Researcher: The target is a bacterial GIY-YIG domain-containing protein: MSDKECQNCNPASDDGAWHVYLVRCADGTLYCGIARDVARRLAQHNGLLSGGARYTRGRRPVVLEASLACSSRPEALRLEARVKKMARYDKLAFFSSSRKS
The starting antibody Fv, numbered sequentially along each chain, is: VH: QVQLQQSGPRLVRPSQTLSLTCAISGDSIDSDGVSWSWIRQSPSRGLEWLGRTFVFFGPLNDYAVSVKSRITVNPDTSRNQFTLQLNSVTPEDTALYYCARRQSGIEGGRPVAKDYWGQGTLVTVSS VL: QSALTQPASVSGSPGQSITISCTGTSSDVGNFDAVNWYQQHPDKAPKVLLYEVSKRPSGVSSRFSGSKSGNTASLTISGLQAEDQADYHCSSLDSSIQPVFGGGTKLTVL

This is the structural model for those sequences.
Amino acid sequence: MSDKECQNCNPASDDGAWHVYLVRCADGTLYCGIARDVARRLAQHNGLLSGGARYTRGRRPVVLEASLACSSRPEALRLEARVKKMARYDKLAFFSSSRKS
Amino acid sequence: QVQLQQSGPRLVRPSQTLSLTCAISGDSIDSDGVSWSWIRQSPSRGLEWLGRTFVFFGPLNDYAVSVKSRITVNPDTSRNQFTLQLNSVTPEDTALYYCARRQSGIEGGRPVAKDYWGQGTLVTVSS
Amino acid sequence: QSALTQPASVSGSPGQSITISCTGTSSDVGNFDAVNWYQQHPDKAPKVLLYEVSKRPSGVSSRFSGSKSGNTASLTISGLQAEDQADYHCSSLDSSIQPVFGGGTKLTVL
Repeated sequence: MSDKECQNCNPASDDGAWHVYLVRCADGTLYCGIARDVARRLAQHNGLLSGGARYTRGRRPVVLEASLACSSRPEALRLEARVKKMARYDKLAFFSSSRKS
Repeated sequence: QVQLQQSGPRLVRPSQTLSLTCAISGDSIDSDGVSWSWIRQSPSRGLEWLGRTFVFFGPLNDYAVSVKSRITVNPDTSRNQFTLQLNSVTPEDTALYYCARRQSGIEGGRPVAKDYWGQGTLVTVSS
Repeated sequence: QSALTQPASVSGSPGQSITISCTGTSSDVGNFDAVNWYQQHPDKAPKVLLYEVSKRPSGVSSRFSGSKSGNTASLTISGLQAEDQADYHCSSLDSSIQPVFGGGTKLTVL
């Protein structure tokens, strides 16, 4: 299935890649999600655009801590699920390590 | 259950490379959300984090600024172990070296910490 | 590495409460809720007591509690016992999101 390797490289989307991102909420907690356009997604979380998340709605403003481009949407979904289970320290450490690798 | 077993030389000459191995049993090096670290301890500097690797989505490495030019952490999934290489050592690198597994989080609504440390290896750097 | 400041030693008698401070900056302790505390007995590896400032893992006595105010985190040990005699280390993430440790505190139980 050679087209599977390229399905997540959609060049017609905002930047063509799916990202797993980490935001810090006003209460100090972290929220992890996926998006192709992280800046737009952040605006949704902060109520500047419609379509935010229930978790972040009560914890505005949220600030982007980090993001990581993934090779596909399935990879981004799998990574998001793994990251959500981490403690705050480990979430921050993971994204920091990804920037430096 | 999880055990980290360290091995490597205990005496290293200045300018040589310090190499240590951390073998993992009771867990897999690529377990989800787990990082693997090297930390050292000396009387003058206390505990000092040296570097880490995440293997489950990677490897993704990060190294302390103080050693960044000299350090490599290499995971080896086939042997379920990871290594420290520290180049160009001086007597200031004399320390007790630990490897450690780090995973903390929430399971079933309760805090858990699945942190395990190796037994420690005292490495002396001297002529 | 940034210096997190801990007292070099503290002491207390059995049954008392003691508090160990860990002071950093607004870029580390004050910026992240990522302070950990470790207990280290002689000739042993450190063992995590608390993570994320105040979260106590299963198997750690409820006598250990943690808090943070501004740039200072605190470990409190209530009902002090002889086996609490150990070194205590704090850590935080620094502005580069790397772990830094305090200098350690030797607790003596009198």

Modeller: All structures and shifts in binding here come from computation, not measurement.

Researcher: How does VH p.Leu60Phe + VH p.Ile106Glu fare?

Modeller: It scores below the start, which remains our baseline. VH Leu60 in CDR-H2 lies against target Phe94, Ser97 and Ser98, while VH Ile106 in CDR-H3 grazes target Lys85. The variant has no reliable pose, so its contacts are unknown.

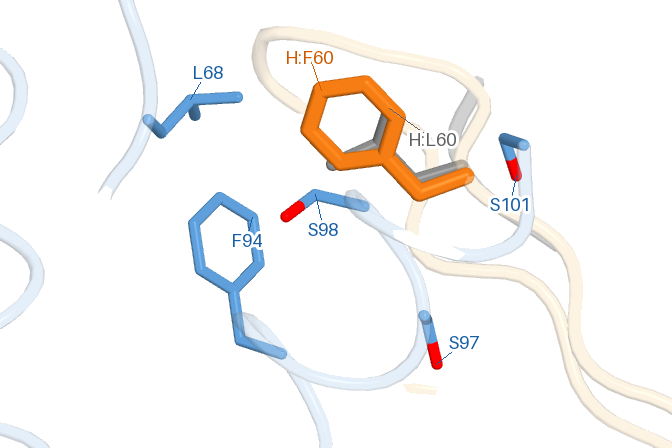
VH p.Leu60Phe, with the old side chain gray, the new orange, and target Leu68, Phe94, Ser97, Ser98 and Ser101 blue. These views use one predicted model apiece and draw its polar contacts as dashes; the text goes by what most predictions agree on, which may be fewer bonds.

Researcher: What about VH p.Gly33Ser + VH p.Leu60Phe + VL p.Ala34Phe?

Modeller: This also scores below the baseline. VH Gly33 in CDR-H1 only brushes target Met86, and VL Ala34 in CDR-L1 rests on target Tyr89. All three substitutions add bulk, but the predicted complex is too uncertain to show how it fits.

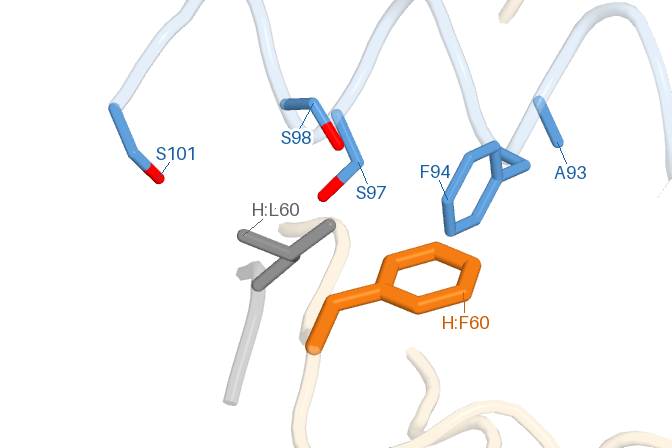
VH p.Leu60Phe beside target Ala93, Phe94, Ser97, Ser98 and Ser101.

Researcher: And VH p.Arg102Tyr + VH p.Ser104Gly + VL p.Tyr51Pro?

Modeller: That design scores far below. In CDR-H3, VH Arg102 meets target Tyr89 and forms a salt bridge with target Asp90, while the VH Ser104 backbone hydrogen-bonds to target Ala87 and Asp90. Framework VL Tyr51 touches target Ala87. No dependable pose emerges, though lost charge and altered backbone flexibility are plausible costs.

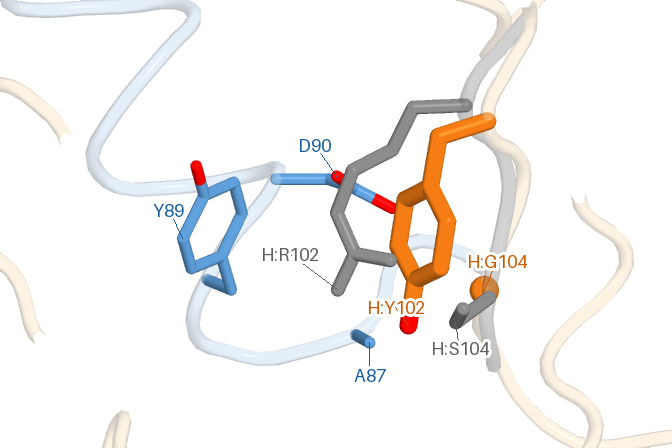
VH p.Ser104Gly + VH p.Arg102Tyr near target Ala87, Tyr89 and Asp90.

Researcher: What comes of VH p.Gly33Pro + VL p.Asp33Asn + VL p.Ile97Gly?

Modeller: It scores below the baseline. VL Asp33 sits against target Arg88, and VL Ile97 in CDR-L3 against target Leu92 and Ser96. Asparagine removes a complementary charge, glycine removes a hydrophobic side chain, and proline constrains CDR-H1. With the new placement unclear, any could matter.

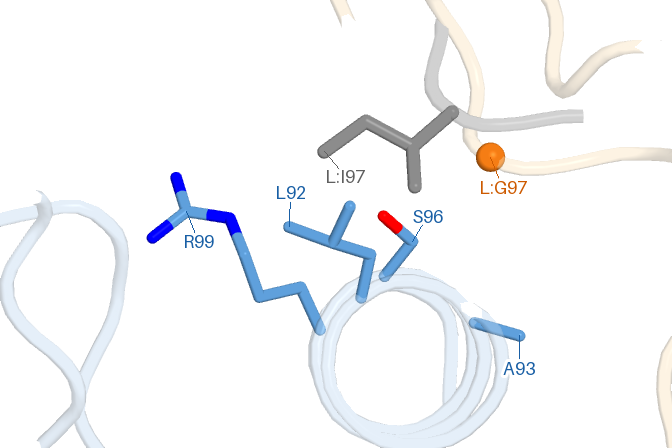
VL p.Ile97Gly with target Leu92, Ala93, Ser96 and Arg99.

Researcher: Where does VH p.Arg102Lys + VH p.Gln103Arg + VL p.Phe32Trp score?

Modeller: Below the baseline. VH Gln103 hardly reaches target Asp90, and VL Phe32 leans on target Leu92. Lysine keeps the charge of VH Arg102 but offers different hydrogen-bond geometry, and tryptophan needs more room. The pose is too doubtful to confirm either concern.

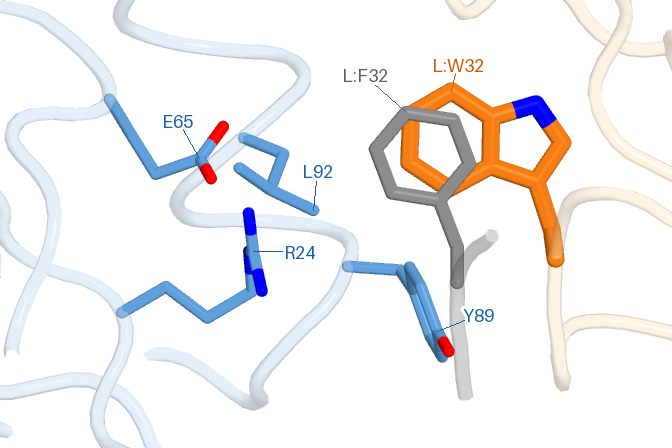
VL p.Phe32Trp with target Arg24, Glu65, Tyr89 and Leu92.

Researcher: How about VH p.Leu60Phe + VL p.Ala34Phe?

Modeller: This pair scores above the baseline and replaces it. VH Phe60 keeps the leucine's partners and adds target Leu68 and Ser101. VL Phe34 extends from target Tyr89 to Arg88 and Leu92. The rings' broader coverage may outweigh the contacts lost between VL Asn31 and target Arg24, VL Phe32 and target Leu92, and VL Tyr51 and target Ala87. The same pair falls short with VH p.Gly33Ser, so that serine is unfavorable in this setting.

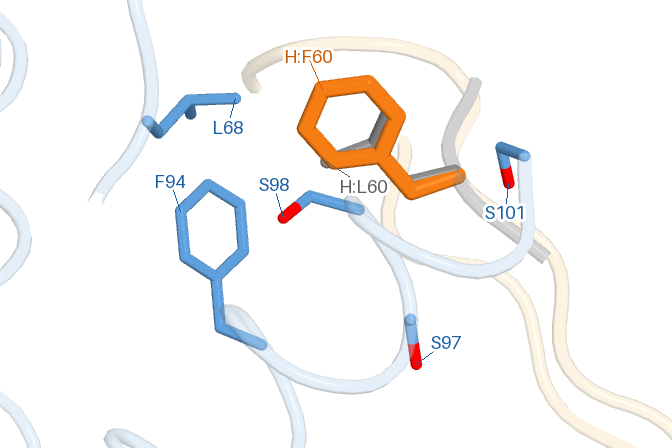
VH p.Leu60Phe among target Leu68, Phe94, Ser97, Ser98 and Ser101.

Researcher: From there, what does VH p.Pro59Ser + VH p.Ser104Trp do?

Modeller: It scores far below the new baseline. Either residue at VH 59 just skims target Ser101. VH Trp104 reaches target Tyr89 but gives up the serine's hydrogen bond and packing with target Asp90, and VH Phe57 loses target Phe94. A small polar residue probably suits that carboxylate better.

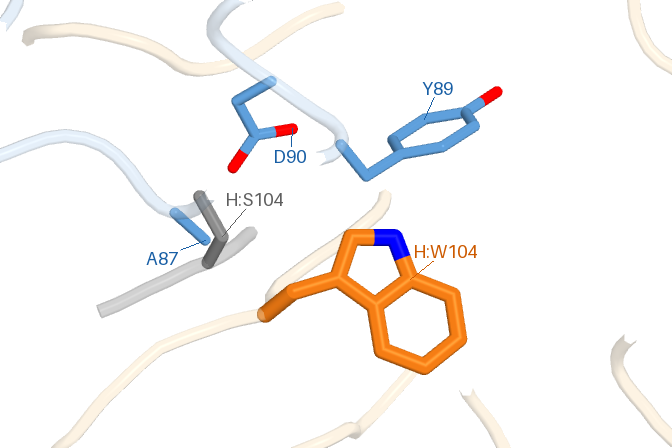
VH p.Ser104Trp near target Ala87, Tyr89 and Asp90.

Researcher: And VL p.Asn31Ser + VL p.Val53Ala?

Modeller: The design scores above the baseline, and both substitutions carry forward. VL Asn31 has no stable contact by now, and serine only grazes target Arg24. VL 53 in CDR-L2 has no steady partner before or after. The contacts do not explain this gain.

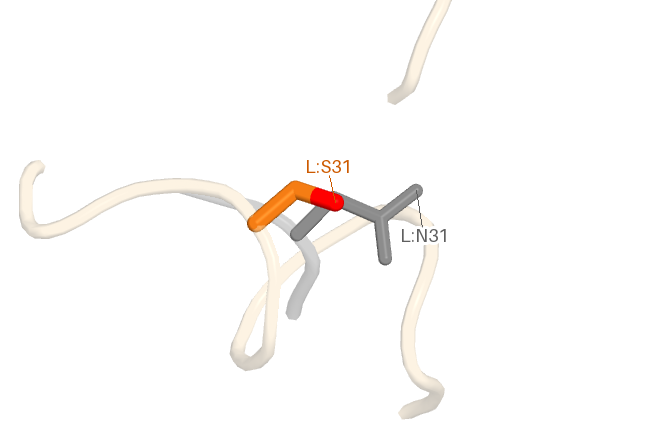
VL p.Asn31Ser, with no target residue close enough to draw.

Researcher: What happens with VH p.Gly33Asp + VH p.Arg52Ile?

Modeller: It scores far below. VH Arg52 in CDR-H2 lies on target Ala93 and hydrogen-bonds to target Ser97, a bond isoleucine's side chain cannot make. VH Gly33 sits near target Met86 and Asp90, so aspartate might meet repulsion. Lacking a trustworthy pose, both ideas are inferences.

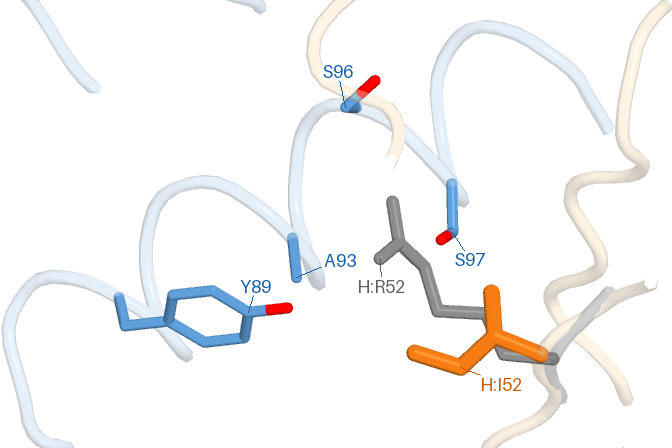
VH p.Arg52Ile with target Tyr89, Ala93, Ser96 and Ser97.

Researcher: How does VH p.Phe60Asp + VH p.Arg102Tyr + VL p.Asp33Glu score?

Modeller: Far below the baseline, with no settled pose. Aspartate puts a charge where VH Phe60 covers hydrophobic target Leu68 and Phe94, which is probably costly. The other substitutions could disturb VH Arg102's contact with target Tyr89 and VL Asp33's salt bridge to target Arg88.

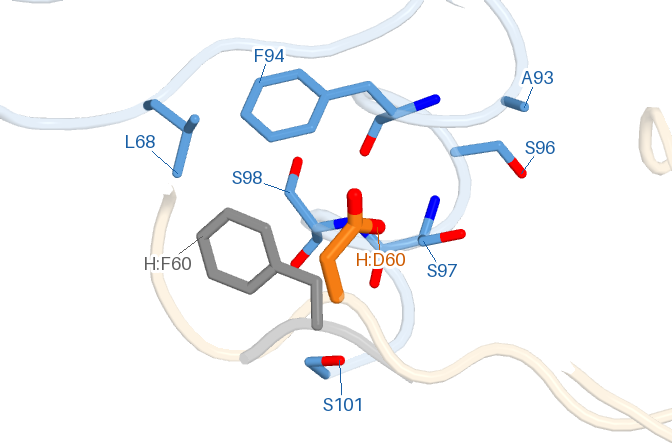
VH p.Phe60Asp with target residues including Leu68, Phe94, Ser97 and Ser98.

Researcher: What of VH p.Asp32Tyr + VH p.Phe54Val?

Modeller: That pair scores far below. VH Asp32 forms a salt bridge with target Arg82, and VH Phe54 covers target Ala93 and Phe94. The new arrangement is unresolved, but tyrosine lacks the charge and valine likely lacks the reach.

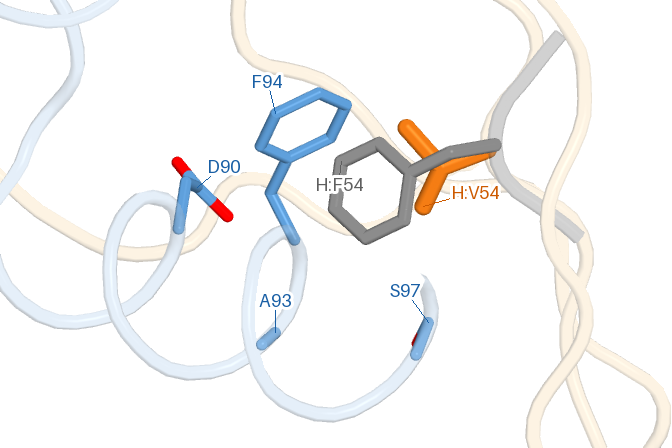
VH p.Phe54Val beside target Asp90, Ala93, Phe94 and Ser97.

Researcher: And VH p.Gly33Glu + VH p.Phe60Ile + VH p.Asn61Gln?

Modeller: Together they score far below the baseline. VH Glu33 settles against target Lys85 and Met86, and hydrogen bonds appear from VH Asp62 to target Ser97 and VH Ser104 to target Asp90. However, VH Ile60 misses target Leu68 and Ser101, VH 61 loses its backbone hydrogen bond to target Ser101, and VH Phe56 leaves target Leu79. The CDR-H2 losses seem to outweigh the gains.

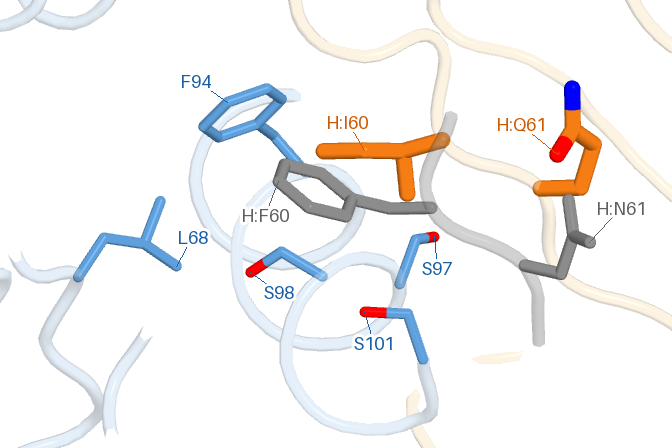
VH p.Phe60Ile + VH p.Asn61Gln with target Leu68, Phe94, Ser97, Ser98 and Ser101.

Researcher: What does VH p.Phe56Asp + VH p.Pro111Leu give?

Modeller: A design that scores far below. VH Phe56 nestles among target Leu79, Arg82, Met86 and Phe94, whereas VH Pro111 has no consistent contact. The variant cannot be placed reliably, but burying a carboxylate in this mostly nonpolar patch should be expensive, despite the nearby arginine.

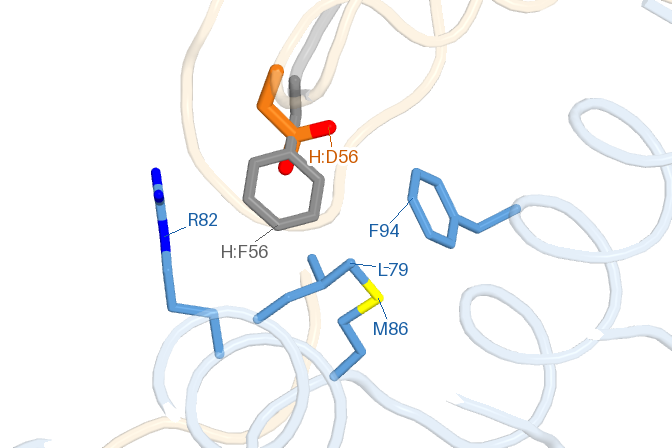
VH p.Phe56Asp among target Leu79, Arg82, Met86 and Phe94.

Researcher: How about VH p.Ser104Thr + VL p.Asp33Glu + VL p.Phe34Leu?

Modeller: It scores far below the baseline. The existing residues supply a backbone hydrogen bond to target Asp90, a salt bridge to target Arg88, and a ring against target Arg88, Tyr89 and Leu92, respectively. Added branching, extra length or loss of the flat ring could spoil the fit, though the new geometry is uncertain.

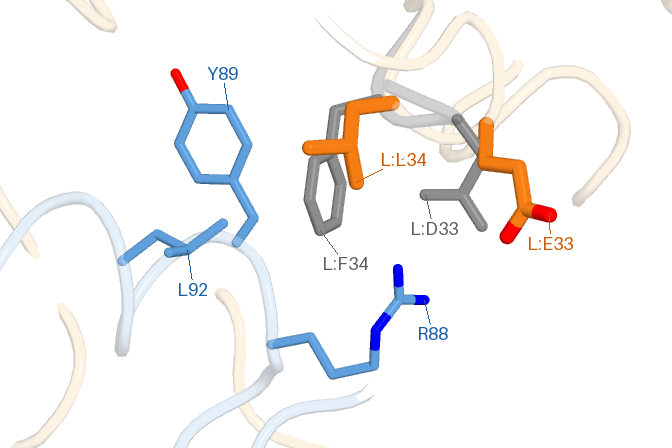
VL p.Phe34Leu + VL p.Asp33Glu near target Arg88, Tyr89 and Leu92.

Researcher: Where does VH p.Phe57Glu + VH p.Asn61Asp + VH p.Gln103Arg score?

Modeller: Far below, without a credible pose. VH Phe57 contacts target Leu68, Glu75, Leu79 and Phe94, so glutamate would presumably face both hydrophobic residues and a like charge. The other substitutions add charges near target Ser101 and Asp90 and may contribute.

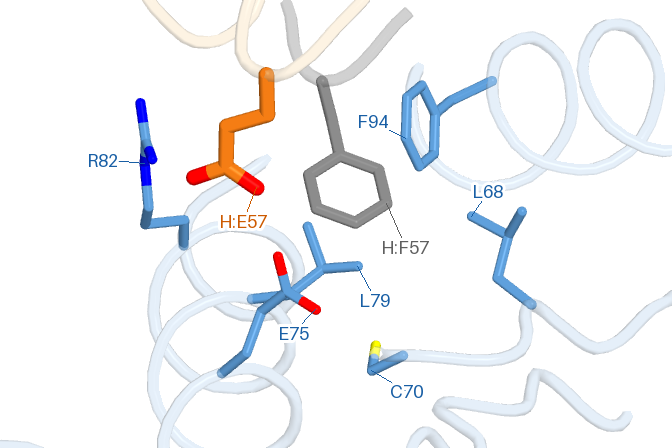
VH p.Phe57Glu with target Leu68, Cys70, Glu75, Leu79, Arg82 and Phe94.

Researcher: And VH p.Phe60Leu + VL p.Phe32Tyr + VL p.Ser96Thr?

Modeller: This combination scores far below the baseline. Restoring VH Leu60 forfeits target Leu68 and Ser101. VL 32 shifts from target Arg24 to Leu92, VL Thr96 keeps the backbone hydrogen bonds to target Ser96 and Lys100, and VH Asp32 gains packing against target Arg82. The missing ring is a plausible cause, but is not isolated.

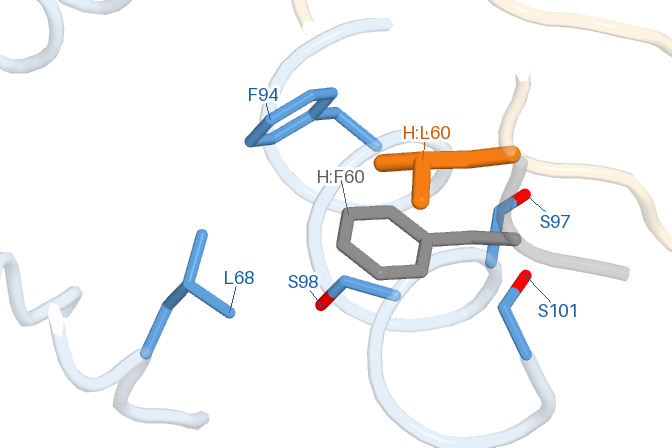
VH p.Phe60Leu beside target Leu68, Phe94, Ser97, Ser98 and Ser101.

Researcher: What follows from VL p.Phe34Tyr + VL p.Glu52Met?

Modeller: The result scores far below. Methionine cannot keep VL Glu52's salt bridge to target Arg88, and tyrosine adds a hydroxyl to the ring lying against target Arg88, Tyr89 and Leu92. Either might hurt, and the modelled complex is too ambiguous to say which.

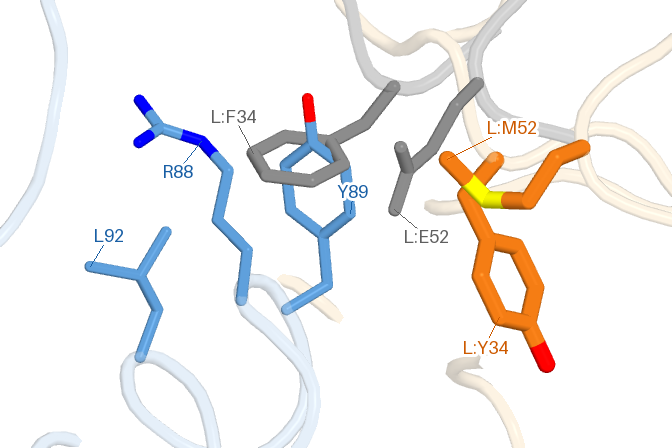
VL p.Phe34Tyr + VL p.Glu52Met with target Arg88, Tyr89 and Leu92.

Researcher: How does VH p.Gly33Ser + VH p.Ile106Glu + VH p.Ala113Val fare?

Modeller: It scores above the baseline and takes its place. Where glycine makes only glancing contact, VH Ser33 hydrogen-bonds to the backbone of target Arg82 and rests on target Met86. VH Glu106 engages target Lys85 more fully than isoleucine, with a complementary charge but no predicted salt bridge. VH 113, previously without a steady partner, brushes target Ala87 and Asp90.

Elsewhere, VH Asp32 gains packing against target Arg82, and target Asp90 gains packing from VH Arg102 and a hydrogen bond from VH Ser104. VH Phe56 loses target Leu79, and VL Ser96 its bond to target Ser96. Since VH Ser33 and VH Glu106 also appear in designs that score below the start, their value probably depends on context.

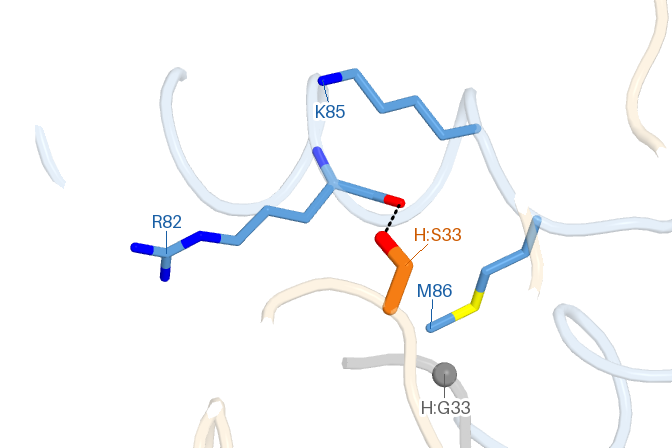
VH p.Gly33Ser near target Arg82, Lys85 and Met86.

Researcher: Which design is best overall?

Modeller: That one, which scores far above the start and has a confidently predicted interface. It carries VH p.Gly33Ser + VH p.Leu60Phe + VH p.Ile106Glu + VH p.Ala113Val + VL p.Asn31Ser + VL p.Ala34Phe + VL p.Val53Ala.

Its sequence is: VH: QVQLQQSGPRLVRPSQTLSLTCAISGDSIDSDSVSWSWIRQSPSRGLEWLGRTFVFFGPFNDYAVSVKSRITVNPDTSRNQFTLQLNSVTPEDTALYYCARRQSGEEGGRPVVKDYWGQGTLVTVSS VL: QSALTQPASVSGSPGQSITISCTGTSSDVGSFDFVNWYQQHPDKAPKVLLYEASKRPSGVSSRFSGSKSGNTASLTISGLQAEDQADYHCSSLDSSIQPVFGGGTKLTVL

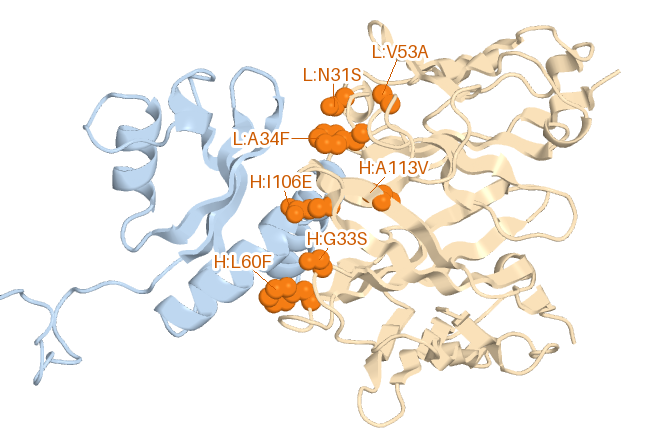
The final complex, with the target pale blue, the binder pale orange, and side chains that differ from the start as orange spheres.

Researcher: What does this target want from a binder?

Modeller: The predictions favor aromatic coverage of a largely helical surface. Phenylalanines at VH 54, 56, 57 and 60 spread over target Leu68, Leu79, Met86 and Phe94. VL Phe34 covers target Arg88, Tyr89 and Leu92, supported by hydrophobic VL Leu93 and VL Ile97.

Around these, they favor matched charges: acidic VH Asp32, VH Asp62 and VL Glu52 opposite target Arg82, Lys100 and Arg88, respectively, and basic VH Arg102 opposite target Asp90. Small serines at VH 33 and 104 supply hydrogen bonds, as does VH Arg52.

They disfavor designs that swap those rings for acidic or smaller side chains, remove salt bridges, or enlarge VH 104. Because the substitutions come in groups, these preferences are firmer for combinations than for any single position.